# Reshaping a minibinder against molybdopterin synthase

The target is the catalytic subunit of molybdopterin synthase from Campylobacterales.

Target sequence: MLKIIQGALDTRELLKAYQEEACAKNFGAFCVFVGIVRKEDNIQGLSFDIYEALLKTWFEKWHHKAKDLGVVLKMAHSLGDVLIGQSSFLCVSMGKNRKNALELYENFIEDFKHNAPIWKYDLIHNKRIYAKERSHPLKGSGLLA

Starting binder: MSSKFKYRTYIYRLADLNSEEGPRQLDEVLDELEEIMKDVLENGDDDSDDDDISWVLLIILLN

Co-folded model of the target and the binder:
């Protein structure tokens, strides 16, 4: 399941829900990847735009690949403003053991970083400024890469 | 190409999640994640020229 959440993620709430699901399904491991906004310059944080229909399609491809391996893949991403020290990205991979849960992990994260239809802006004095020079290119991003 | 992506990795082994210890141990993992997020807020992270995002992997092993 993909969740698009306005503002910063509540990592405690999300992880408690995911852990309950992993227990109910008797998984042997779950692996959580968390993105935390950090200071690069004198910014307050980041702000995100998402092409939601394209992001859902992109995630369903990965969700299906994971299911073929017996892995449950879930992701949450922030929309709008996220301050320094808050989380903007969280995904979880649940599997029967560590090796199984991590099998797709690096490819998924690399594909997210290069191809997810998500734009980052610097948040400075509560204004969004496109961070082209400070952003890494998102190869294959469709909208404002 | 794989060396361009940097993240911190933390590994936890929780007790049997059907026991009372599982939920308490998860709360400890979450407390540590909050401390990591506070550290990123106060000190920034790493010597990389990567994103303006610090990446953390938590590997949580269950019985």
């Amino acid at each position: 399941m993909l969740k698009i959440i306005q503002g910063a993620l509540d990592t405690r709430e999300l992880l408690k829900a995911y852990q309950e699901e992993a227990c109910a399904k008797n998984f042997g491991a779950f692996c959580v990847f968390v993105g935390i906004v950090r200071k690069e310059d004198n910014i307050q944080g980041l702000s995100f735009d998402i092409y939601e229909a394209l992001l859902k399609t992109w995630f369903e491809k990965w969700h299906h690949k994971a299911k073929d391996l017996g892995v449950v893949l879930k992701m949450a991403h922030s929309l709008g403003d996220v301050l320094i020290g808050q989380s903007s990205f969280l995904c979880v991979s649940m599997g029967k053991n560590r090796k199984n849960a991590l099998e797709l992990y690096e490819n998924f994260i690399e594909d997210f970083k290069h191809n997810a239809p998500i734009w980052k802006y610097d948040l400075i004095h509560n204004k969004r400024i496109y961070a082209k020079e400070r952003s890494h290119p998102l190869k294959g991003s469709g909208l404002l890469a | 190409m794989s060396s361009k992506f940097k993240y911190r990795t933390y590994i936890y082994r929780l007790a049997d999640l059907n026991s009372e210890e599982g939920p308490r141990q998860l709360d400890e993992v979450l407390d540590e994640l909050e401390e990591i997020m506070k550290d990123v807020l106060e000190n920034g992270d790493d010597d990389s020229d990567d994103d303006d995002i610090s990446w953390v992997l938590l590997i949580i092993l269950l019985n």

All structures and binding effects described here are computed predictions, not experimental measurements.

## Trial 1: L41A and D51P

With L41A and D51P, the modelled interface improves. In the binder's helix, Leu41 rests on target Ile84, whereas Ala41 only grazes Lys39 and Gly85. In the following loop, Pro51 keeps a backbone hydrogen bond to target Arg38 and adds packing against Arg134. Proline may also steady the loop, but either change could be responsible. This design becomes the parent, the base for subsequent changes.

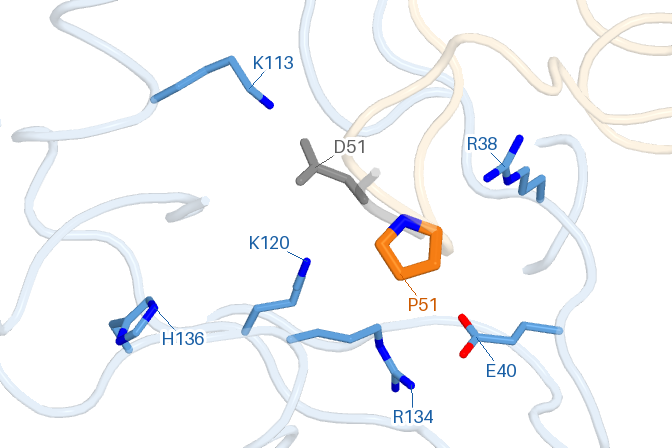
D51P near target Arg38 and Arg134, with the old side chain gray, the new one orange and target residues blue. Dashes in these pictures mark polar contacts in a single prediction; a bond that most other predictions lack is treated as absent in the text.

## Trial 2: W55Q and I60V

W55Q and I60V together are predicted to diminish binding, so the parent stays. On the binder's interface strand, Trp55 covers target Phe33, Val34, Gly35 and Phe89. Glutamine retains only Phe33, while hydrogen bonding to Lys113. Val60 preserves isoleucine's contacts with target Phe30, making the lost aromatic surface the likelier cause.

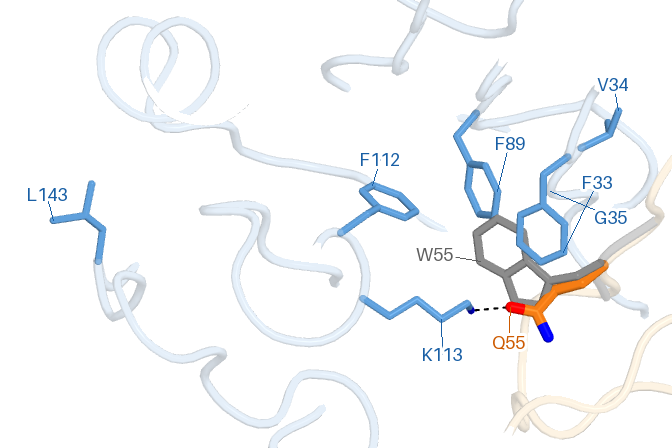
W55Q beside target Phe33, Phe89 and Lys113.

## Trial 3: L62N

L62N scores level with the parent and is not kept. At the strand's end, asparagine maintains the backbone bond to target Gly28 but loses leucine's packing on Phe30. New contacts elsewhere, including a hydrogen bond from binder Asn18 to target Asn26, may compensate.

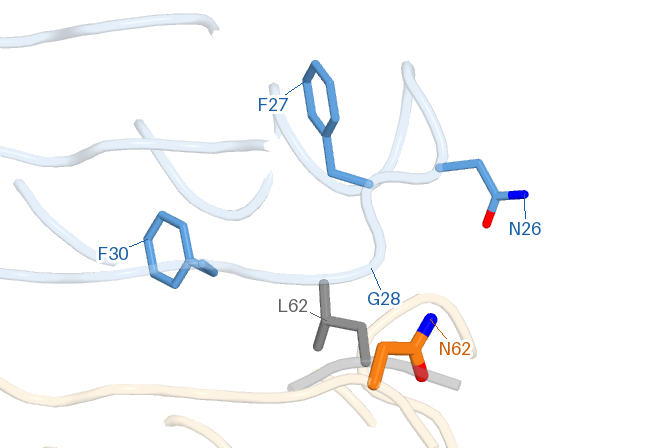
L62N with target Gly28 and Phe30.

## Trial 4: L26F

The calculation favors L26F, which joins the parent. Leucine at this helix position touches target Gln19, while phenylalanine also reaches Leu15 and Phe30. The broader ring probably covers this hydrophobic patch better, outweighing a lost salt bridge between binder Asp27 and target Arg12.

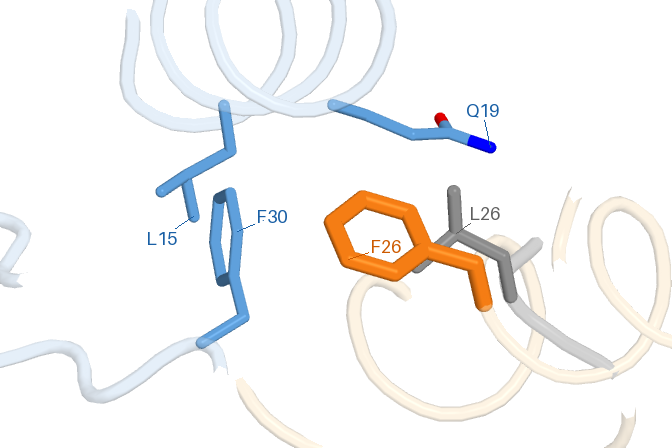
L26F among target Leu15, Gln19 and Phe30.

## Trial 5: L17I, D52G and L62Y

Combining L17I, D52G and L62Y is predicted to boost binding, and all three carry forward. Binder loop residue 17 shifts from target Gln19 and Cys23 to Ala22, Cys23 and Asn26. Tyr62, like leucine, meets target Gly28.

Gly52 retains the backbone bond to target Arg38. It gives up aspartate's packing and salt bridge with Lys120, but removes a negative charge near target Asp122, and binder Asp50 takes over the bridge. Reduced repulsion is a plausible benefit, though no change is isolated.

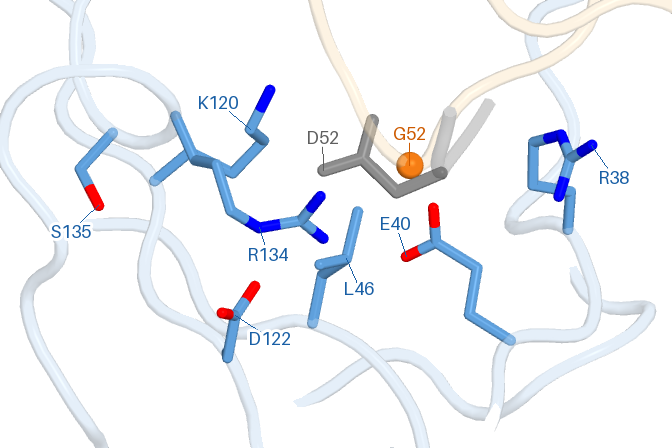
D52G near target Arg38, Lys120 and Asp122.

## Trial 6: L30R

L30R leaves predicted binding about the same, so leucine stays. Leu30 lies on the helix against target Arg12, Leu15 and Lys16. Arginine keeps the first two contacts and hydrogen bonds to Arg12's backbone. That gain may be offset by the neighboring positive charges and the loss of binder Asp27's salt bridge to target Lys16.

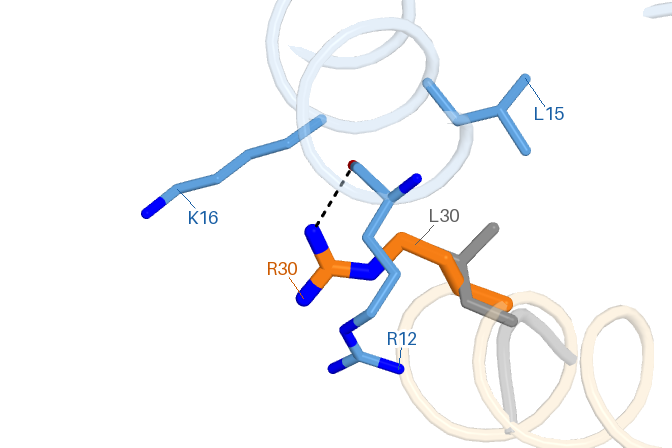
L30R alongside target Arg12, Leu15 and Lys16.

## Trial 7: I17V and I60F

The variant carrying I17V and I60F scores below the parent and is dropped. The smaller Val17 loses target Ala22. Phe60 reaches beyond target Phe30 to Val32, while binder Leu58 and Ile59 lose their packing on target Val32 and Arg98, respectively. The ring may crowd its strand neighbors, although the loop change could also contribute.

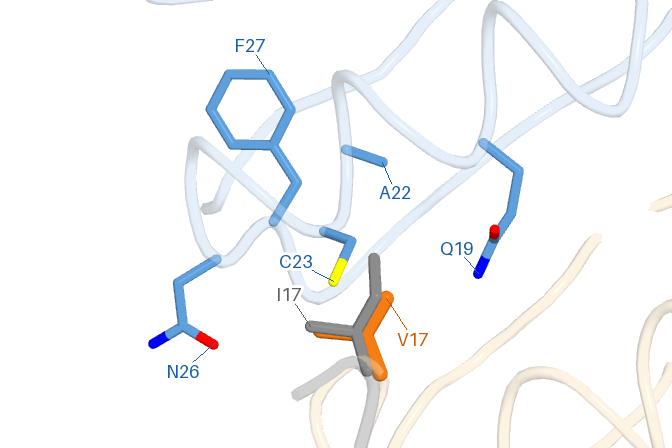
I17V beside target Ala22, Cys23 and Asn26.

## Trial 8: L33T and D50W

L33T with D50W makes little difference to the calculation, and neither is retained. In the helix, Thr33 loses leucine's faint contact with target Thr11 and Leu15. In the loop, Trp50 exchanges a salt bridge to target Lys120 for packing on Phe112, Lys113, Ile118 and Lys120. The extra coverage may simply balance the losses.

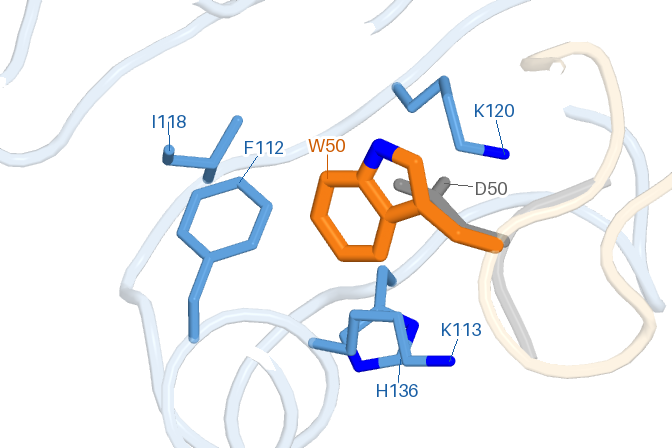
D50W with target Phe112, Lys113, Ile118 and Lys120.

## Trial 9: D31Q and D46Q

After D31Q and D46Q, the modelled interface rates about the same, and the parent stands. Helix residue 31 loses its salt bridge to target Arg12. Loop residue 46 loses one to target Arg38, but still leans on it and gains a hydrogen bond to Glu40. Neither bridge appears indispensable, perhaps because water competes for such charges.

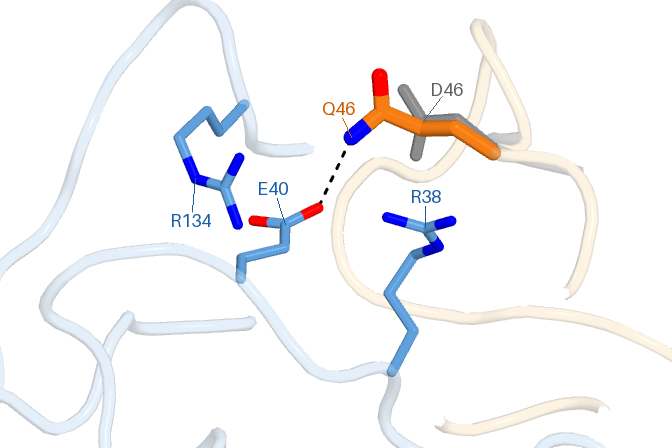
D46Q near target Arg38 and Glu40.

## Trial 10: D46F and D50L

D46F plus D50L roughly ties with the parent and is set aside. Both loop positions surrender salt bridges: Phe46 still lies against target Arg38, and Leu50 meets Lys113 instead of Lys120. Binder Asp49 now pairs with target Lys113, suggesting that this acidic loop has alternative ways to engage the basic surface.

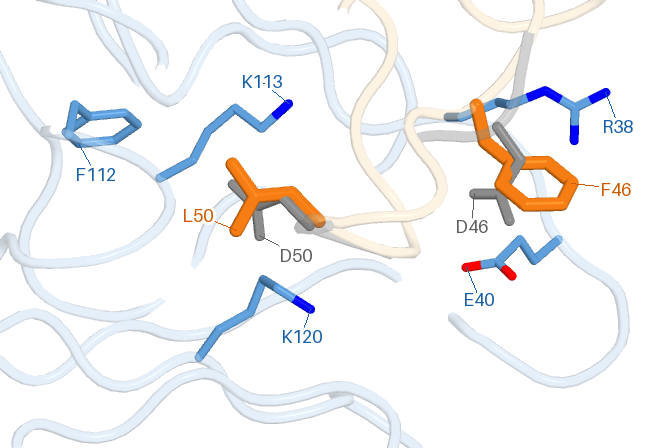
D50L and D46F with target Arg38, Lys113 and Lys120.

## Trial 11: F5V

F5V is predicted to be neutral and is not adopted. In the binder's N-terminal loop, valine keeps phenylalanine's contacts with target Ile109 and Lys113 but misses Phe33. Binder Trp55 and Leu57 also cover that ring, which may make the loss affordable.

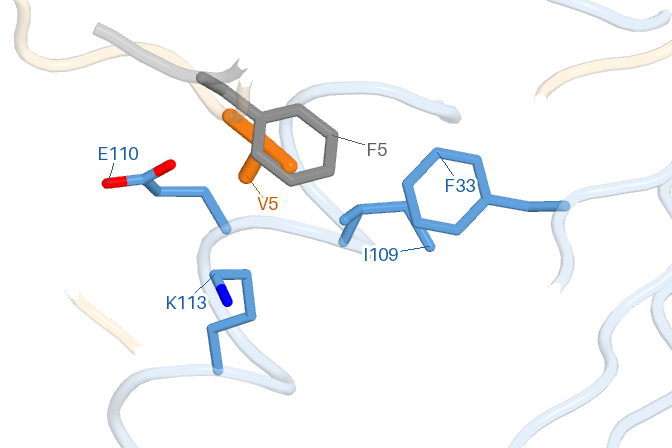
F5V beside target Phe33, Ile109 and Lys113.

## Trial 12: L57T

The calculation has no clear preference for L57T, so the parent remains. On the strand, Leu57 touches target Phe33 and Tyr105, while the smaller, polar threonine reaches only Tyr105. Binder Phe5 shifts from target Phe33 and Lys113 toward Tyr105 and Glu106, possibly compensating.

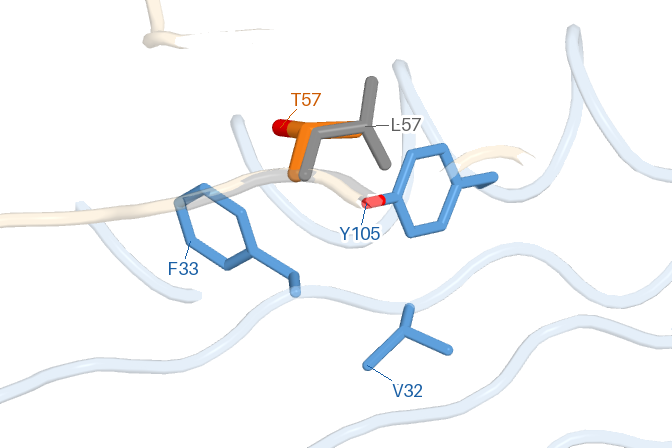
L57T near target Phe33 and Tyr105.

## Trial 13: I53K and S54N

I53K and S54N leave predicted binding essentially unchanged and are not kept. Early in the strand, Lys53 holds on to target Leu46 but loses isoleucine's contacts with Gly35 and Phe48. Asn54 preserves the backbone bond to target Ile36 and adds packing on Arg38, so the effects may cancel.

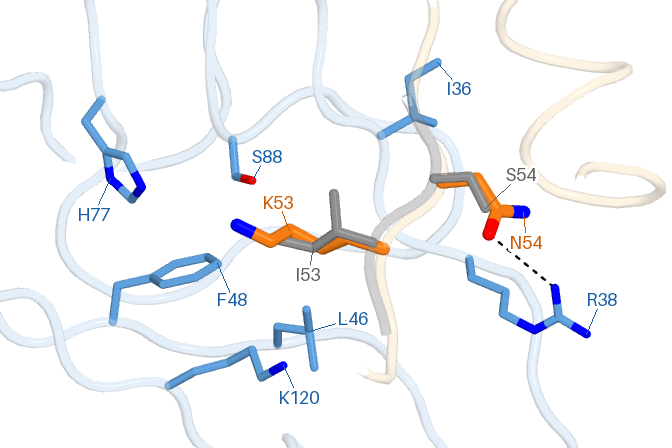
I53K and S54N among target Ile36, Arg38, Leu46 and Phe48.

## Trial 14: F5M and L33F

With F5M and L33F, the design scores on a par with the parent, which stays. Flexible, hydrophobic Met5 reproduces phenylalanine's contacts with target Phe33, Ile109 and Lys113. Binder residue 33, previously marginal, now reaches target Val34, while binder Met37 loses target Ser87.

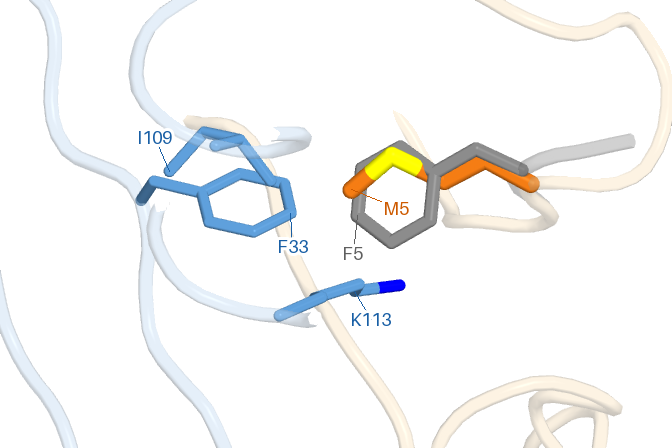
F5M with target Phe33, Ile109 and Lys113.

## Trial 15: M37K, W55F and I60F

Under M37K, W55F and I60F, the modelled interface deteriorates, and none carries forward. In the helix, Lys37 hydrogen bonds to target Thr11 but loses methionine's packing on Gln86 and Ser87. Phe55 trades target Val34 for Lys113. Phe60 again reaches target Val32, with the same losses at binder Leu58 and Ile59 as in trial 7. That recurrence suggests crowding, though all three changes may matter.

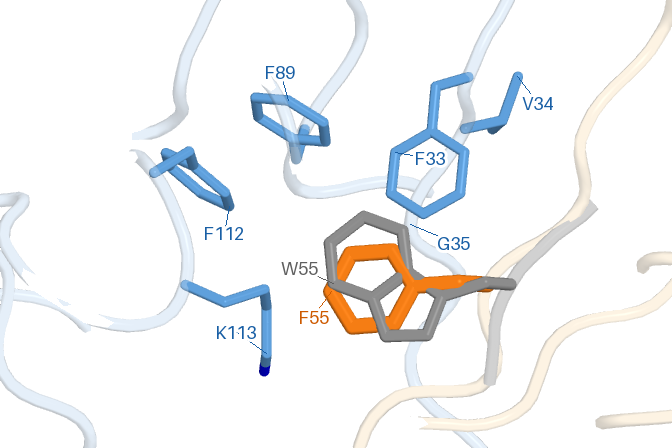
W55F beside target Phe33, Val34, Phe89 and Lys113.

## Trial 16: A15P and I60Y

The pairing of A15P and I60Y is strongly disfavored by the calculation and is discarded. Neither alanine nor proline at loop position 15 touches the target consistently. Tyr60 extends to target Val32, while binder Ile59 and Leu61 lose target Arg98 and Ala29, respectively. The contacts alone do not explain so large a drop; a poorly accommodated hydroxyl or a loop strained by proline might.

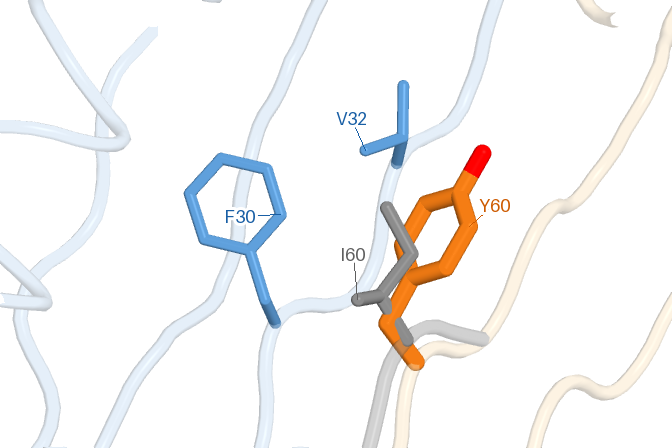
I60Y with target Phe30 and Val32.

## Trial 17: V56L

V56L has no appreciable effect on predicted binding and is left out. Leucine keeps the strand's backbone bond to target Val34 and adds side-chain contact with Val34 and Ile36. Backbone pairing may matter more here than extra bulk.

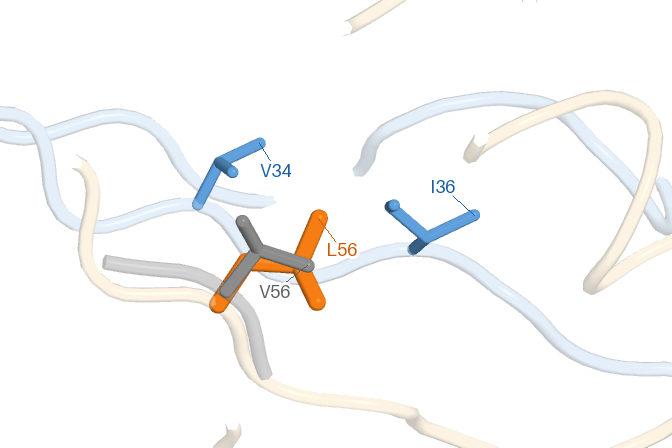
V56L alongside target Val34 and Ile36.

## What this target wants from a binder

The best design comes from trial 5. It carries L17I, L26F, L41A, D51P, D52G and L62Y, and its confidently modelled interface scores far above the start.

Final binder: MSSKFKYRTYIYRLADINSEEGPRQFDEVLDELEEIMKDVAENGDDDSDDPGISWVLLIILYN

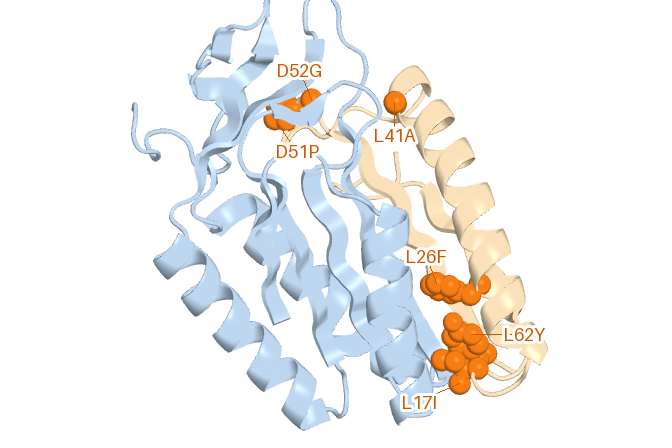
The final complex, with the target pale blue, the binder pale orange and side chains that differ from the start as orange spheres.

The predictions favor a binder whose backbone, from residue 52 to 62, pairs with the target from Arg38 back to Gly28. Along that strand, they support tryptophan at 55 over target Phe33 and Phe89, and isoleucine at 60 against Phe30. Every variant replacing either scores lower, though always with other changes present. Aromatic rings at 60 and a smaller polar residue at 55 look best avoided.

On the helix, phenylalanine at 26 is the one individually demonstrated gain in the calculation, reaching target Leu15 and Phe30. Binder Leu30 and Met37 supply further nonpolar packing, while acidic residues face target Arg12 and Lys16.

In the binder's loops, the favored combination includes Ile17, Pro51 and Gly52, which avoids a negative charge beside target Asp122. Positions 5, 46 and 50 tolerate varied side chains, and swapping loop salt bridges for hydrophobic contacts brings no predicted advantage.